The target was a LysM domain-containing protein from Coriobacteriia, possibly a single domain of it. The binder was an antibody Fv, with its heavy chain (HC) and light chain (LC) each numbered sequentially.

Target: MPQRRTYTVMGSRPYTCRAGDSFDLLAGQAYRHETMASAIIAENPDFCDVVLFDGGEVIDLPLVDRVDSPDTLPPWRR

Starting Fv: VH: EVQLVQSGAEVKEPGSSVKVSCKASGGTFSNNYISWVRQAPGQGLEWMGVIGLIYLKRNYAQKFQGRVTITADESTTTVYMELSSLRSDDTALYYCARLIKIIDDSGIITAWFNPWGQGTLVTVSS VL: AIRMTQSPSSLSASVGDRVTITCRASQSTRSPVNWYQQKPGKAPKVLIYGTSNLQSGVPSRFSGSGSGTDFTLTISRLQPEDFATYYCQQYYSGVVSFGGGTKVEIK

The two are predicted to dock like this:
Amino acid sequence: MPQRRTYTVMGSRPYTCRAGDSFDLLAGQAYRHETMASAIIAENPDFCDVVLFDGGEVIDLPLVDRVDSPDTLPPWRR
Amino acid sequence: EVQLVQSGAEVKEPGSSVKVSCKASGGTFSNNYISWVRQAPGQGLEWMGVIGLIYLKRNYAQKFQGRVTITADESTTTVYMELSSLRSDDTALYYCARLIKIIDDSGIITAWFNPWGQGTLVTVSS
Amino acid sequence: AIRMTQSPSSLSASVGDRVTITCRASQSTRSPVNWYQQKPGKAPKVLIYGTSNLQSGVPSRFSGSGSGTDFTLTISRLQPEDFATYYCQQYYSGVVSFGGGTKVEIK
């Protein structure tokens, strides 16, 4: 099984959603890793069932550090 | 390594306020969550609230909402907790502690306290 | 807020005994539980974070397990220095909850 990655949260900032935003899109924009959508959902459990935001919703976007572990970057990208 | 050093013991009159300081050293100050936890004599741990230092976002336990204020001064790397309208059952040892918060790939959040300050005894005279 | 019910509230045991302390959450979440040791006159010290992860510097006789609402701290071979009060703690939805504590006395 792949080794589980963890990220240290240093804070969470408010973000006002735009129409058409999704957790996957925001994860790609904020972290360059769409797999981080679960981290945004974890900070925003009241929105866990949202597929596409209508616009105007305020969510918390976690600010994470880079955790030195087996990561999503392949070795040749180092 | 983060270290937390708190201000000294205080004796207060009922109805007054107390402001306890927690000076942080080591690491980057603004990358931390600092929480306040109190312990009445012979009793358990009671969480009061937390401040995230990057964005100065606060969350308070419902019991203390309206009486507690947590603030920070980046220039002195110090976090403060102010508790107002003191009464005798506020007599307790008040700790600051760093809340370490991690998220894993499955979206599970784990948050625990490390380190803790040494504690500040606040006695409210009866 | 999650209520954490810790049992027993106190216990007495002999050196070398296996000790088990339980913590029950008032509702099931995916959130793990952390464990702390507090000796008289000292701040609490984390032993276990994330239900089963041993904090650096903590002896391997301490272990944690559980899921859902039921969590345990186990001391496999109680030592004289393990006299202390133990607390469980959970973080969920921005709120921290502590158990009421378990005082462990060594005979």

The site spanned a strand and a helical face. HC CDR-H3 paired with the target backbone at R5, Y7 and V9 and reached A39, A42 and E43, while CDR-H1 and CDR-H2 covered M10 through R13, D60 and L63. All structures and binding effects here were model predictions, not experimental findings.

## Design 1

Swapped into the starting Fv, HC I103D/D105W was predicted to impair binding severely. No reliable pose emerged, so the new contacts were unknown. HC I103 had nestled against target V9, A39 and P62, probably a poor place for a charge, though the bulky tryptophan could also have contributed.

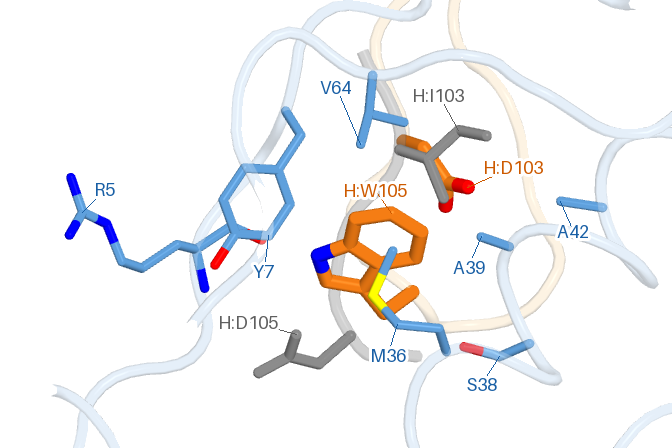
HC I103D/D105W near target R5, Y7, S38 and A39, with old side chains gray, new ones orange and target residues blue. Each close-up shows one of several predicted models, with close polar atoms joined by dashes; the text follows the consensus of the predictions, so the two can differ.

## Design 2

The predicted outlook for HC N31W/Y55W was negative. HC W31 kept target M10 and added L63, but HC W55 held only R13, where tyrosine had also covered G11 and S12. The larger ring may have fitted this stretch poorly, although neither mutation was tested alone.

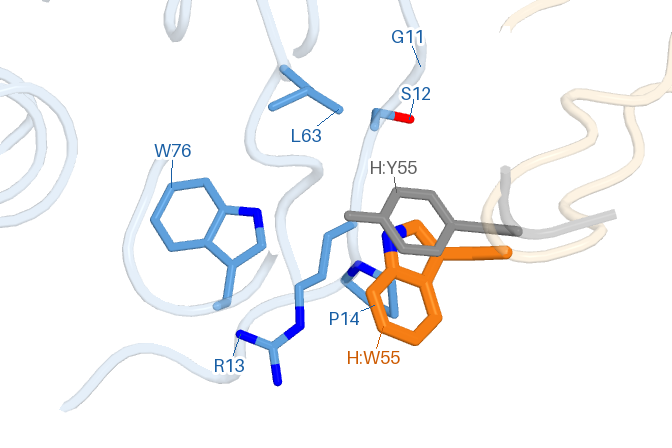
HC Y55W beside target G11, S12, R13 and P14.

## Design 3

Following LC G94Y, the Fv was expected to bind more tightly. Glycine had made no stable contact. Tyrosine packed against target E43 and hydrogen-bonded to its backbone and to D60, apparently filling unused space with a ring and a polar tip. This became the current lead.

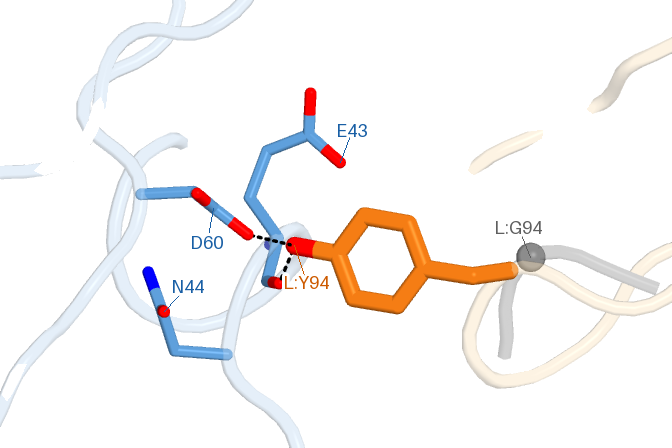
LC G94Y with target E43, N44 and D60.

## Design 4

Against the current lead, HC D104L was modelled as roughly equivalent. Aspartate had formed a salt bridge with target R4, whereas leucine only grazed R5 and T6. The bridge seemed dispensable, though contact shifts elsewhere may have offset its loss. The lead was unchanged.

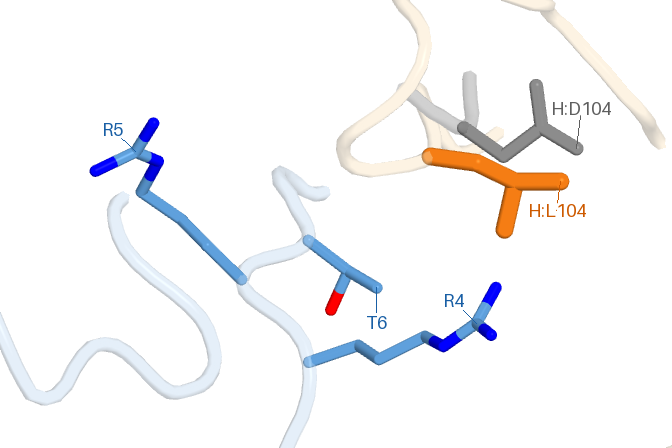
HC D104L with target R4, R5 and T6.

## Design 5

Introduced into the current lead, HC S106A left predicted binding about the same. Serine had only brushed target R4 and S38, and alanine still brushed S38, suggesting that the hydroxyl contributed little. The mutation was not kept.

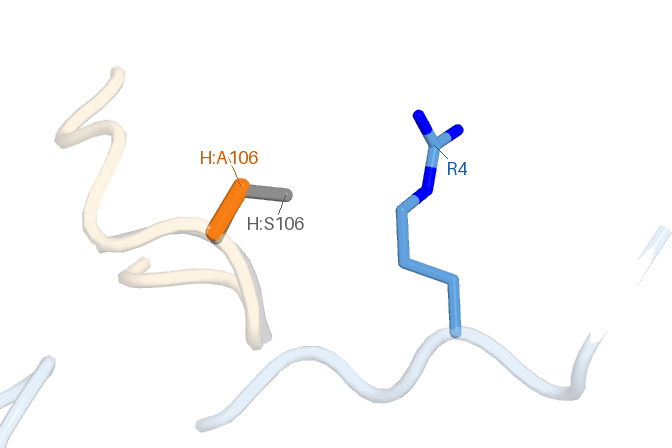
HC S106A near target R4.

## Design 6

For HC D105N/I109T, the computed outlook was neutral. HC N105 retained the backbone bonds to target R5 and S38, which need no side-chain charge. HC T109 gave up isoleucine's packing on A42 and E43 at little apparent cost. Neither was carried forward.

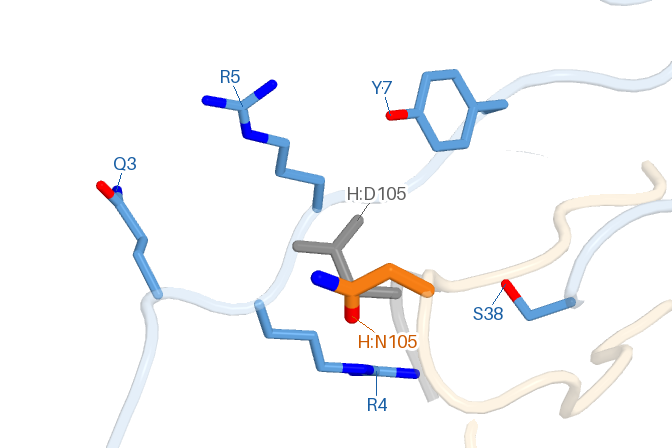
HC D105N near target R4, R5, Y7 and S38.

## Design 7

With HC I54M/I100P, the Fv was expected to bind much more tightly. In the lead, HC I54 had packed only on target M10, whereas the longer, flexible methionine also reached G11, S12 and L63. Position 100 made no steady contact before or after, so any benefit from proline was presumably indirect, perhaps through loop stiffening. Both entered the current lead.

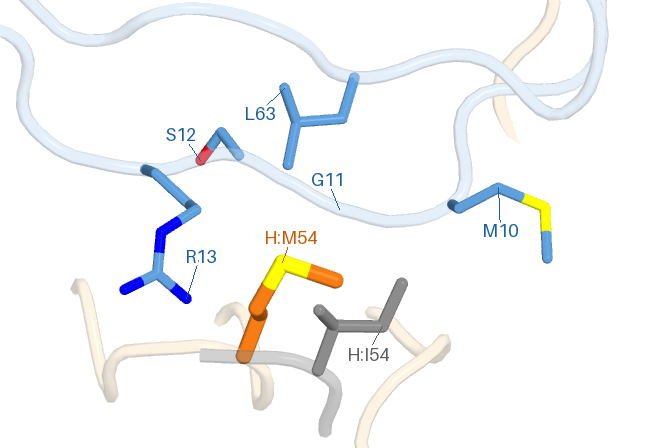
HC I54M with target M10, G11, S12 and L63.

## Design 8

Relative to the current lead, HC K57N/G107A was modelled as far worse. The shorter HC N57 lost lysine's contact with target D60. HC G107 had made backbone hydrogen bonds to S38 and A39, while alanine merely packed on S38. Its methyl group may have prevented a close approach to the helix. Both were dropped.

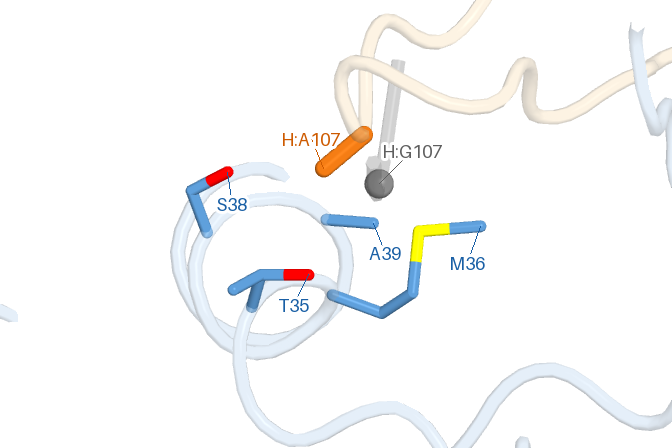
HC G107A beside target T35, M36, S38 and A39.

## Design 9

Placed in the current lead, HC N31R/K57L weakened predicted binding. HC R31 kept target M10 and gained a salt bridge with D65. However, HC L57 left D60 for S12, and LC Y94 lost its hydrogen bond to D60. Disruption around that acid may have outweighed the new bridge. The lead stood.

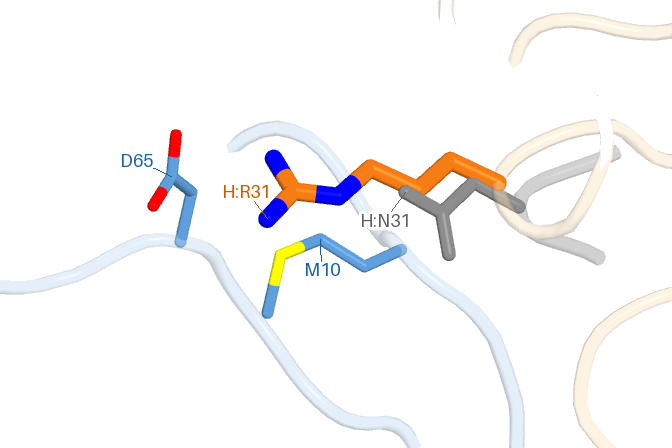
HC N31R with target M10 and D65.

## Design 10

The predicted outlook for the reversion HC M54I was unfavorable. Isoleucine packed only on target G11, giving up M10, S12 and L63. Since HC P100 remained, this showed that methionine itself helped in the model, probably through its reach, and it was retained.

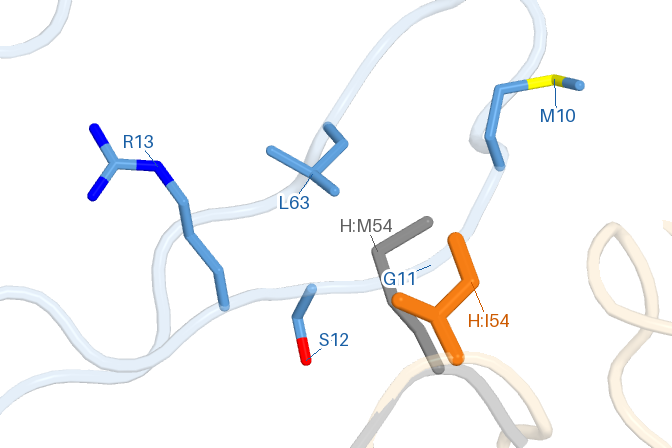
HC M54I with target M10, G11, S12 and L63.

## Design 11

After HC I102W/I109F, the Fv was expected to bind much less tightly. HC W102 traded packing on target T6 and Y7 for contacts with T8. HC F109 added V9 and A42 to its neighbors, but HC G107 lost its backbone bond to A39. The two rings may have pushed CDR-H3 out of position, and neither was kept.

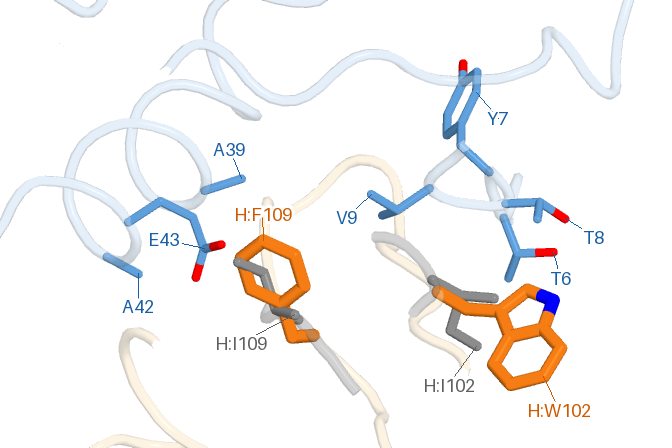
HC I102W/I109F among target T6 through V9, A39, A42 and E43.

## Design 12

Compared with the current lead, HC S30N/K101Y was computed to be far worse. HC position 30 only skimmed target M10 either way. HC Y101 kept the V9 contacts but replaced lysine's salt bridge to E43 with a hydrogen bond, making the lost charge the likelier cause. The lead was retained.

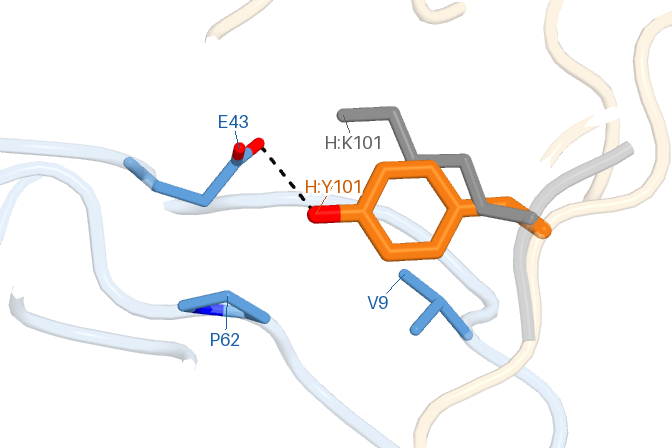
HC K101Y with target V9, E43 and P62.

## Design 13

Swapped into the current lead, HC D104E/D105G reduced predicted binding. HC E104 lost the salt bridge to target R4, and HC G105 kept its backbone bond to R5 but not to T35. Since leucine had been tolerated at 104 in an earlier lead, glycine's flexibility was the more plausible culprit. Both were discarded.

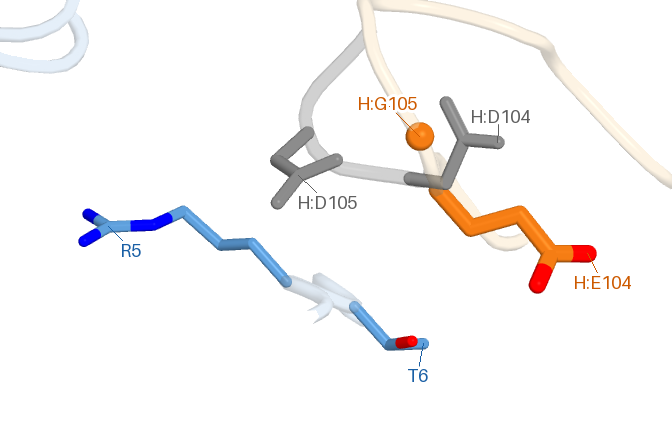
HC D104E/D105G near target R5 and T6, with the old binder laid onto the new pose.

## Design 14

For HC N31V/D105R, the modelled outlook was positive. HC V31 stayed on target M10 and added a backbone bond to G11. HC R105 gave up the R5 backbone bond but kept T35, packed on Y7 and H33, and hydrogen-bonded to Y7, consistent with arginine's liking for aromatic rings. Their contributions were not separated, and both joined the current lead.

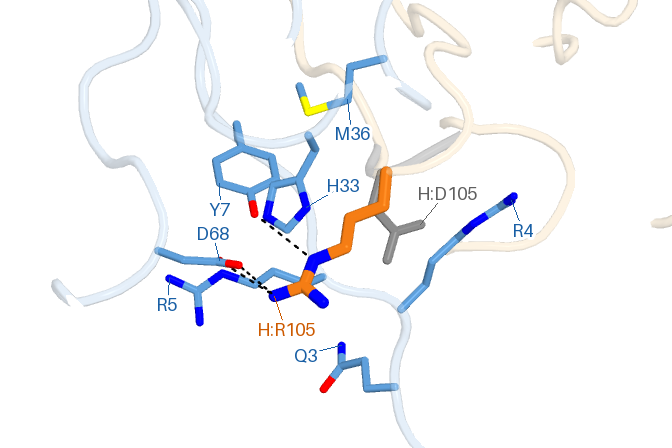
HC D105R near target R5, Y7, H33 and M36.

## Design 15

Following HC Y55D/LC S93G, the Fv was expected to bind far less tightly. HC Y55 had covered target S12, R13, P14 and D60 and hydrogen-bonded to D60. Aspartate reached only G11 and S12, and its charge may have been unwelcome near D60. LC G93 still bonded to the A42 backbone but lost serine's packing on P45. Neither was kept.

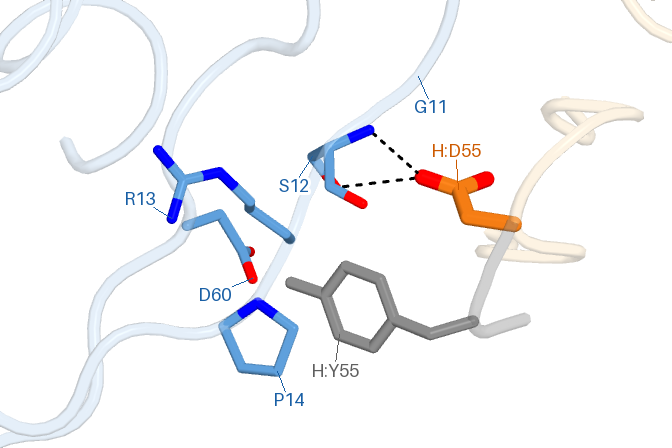
HC Y55D with target G11, S12, R13, P14 and D60.

## The final Fv and the target's preferences

Design 14 was best overall, carrying HC N31V/I54M/I100P/D105R and LC G94Y. It had a confidently modelled interface and far better predicted binding than the start.

Final Fv: VH: EVQLVQSGAEVKEPGSSVKVSCKASGGTFSVNYISWVRQAPGQGLEWMGVIGLMYLKRNYAQKFQGRVTITADESTTTVYMELSSLRSDDTALYYCARLPKIIDRSGIITAWFNPWGQGTLVTVSS VL: AIRMTQSPSSLSASVGDRVTITCRASQSTRSPVNWYQQKPGKAPKVLIYGTSNLQSGVPSRFSGSGSGTDFTLTISRLQPEDFATYYCQQYYSYVVSFGGGTKVEIK

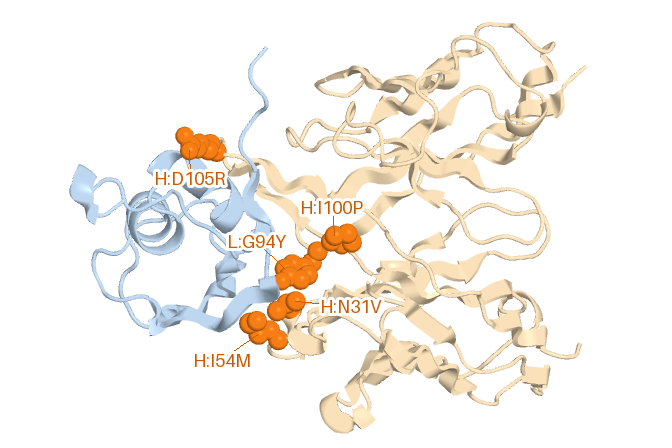
The final complex, with the target pale blue, the binder pale orange and mutated side chains as orange spheres.

The predictions favored a CDR-H3 paired with the target strand at Y7 and V9, with a positive HC K101 facing E43, aliphatic side chains at HC 102 and 103, and glycine at HC 107 against the helix. Around it, they favored a flexible methionine at HC 54 reaching L63, tyrosine at LC 94 between E43 and D60, and HC Y55 and K57 meeting D60. HC V31 and R105 were favored as a pair, while HC 104 and 106 tolerated the nonpolar replacements tried.

Predicted binding fell in designs that put acids at HC 55 or 103, added large rings to CDR-H3, removed either lysine or replaced HC G107. These mutations all came in pairs, so individual blame remained an inference.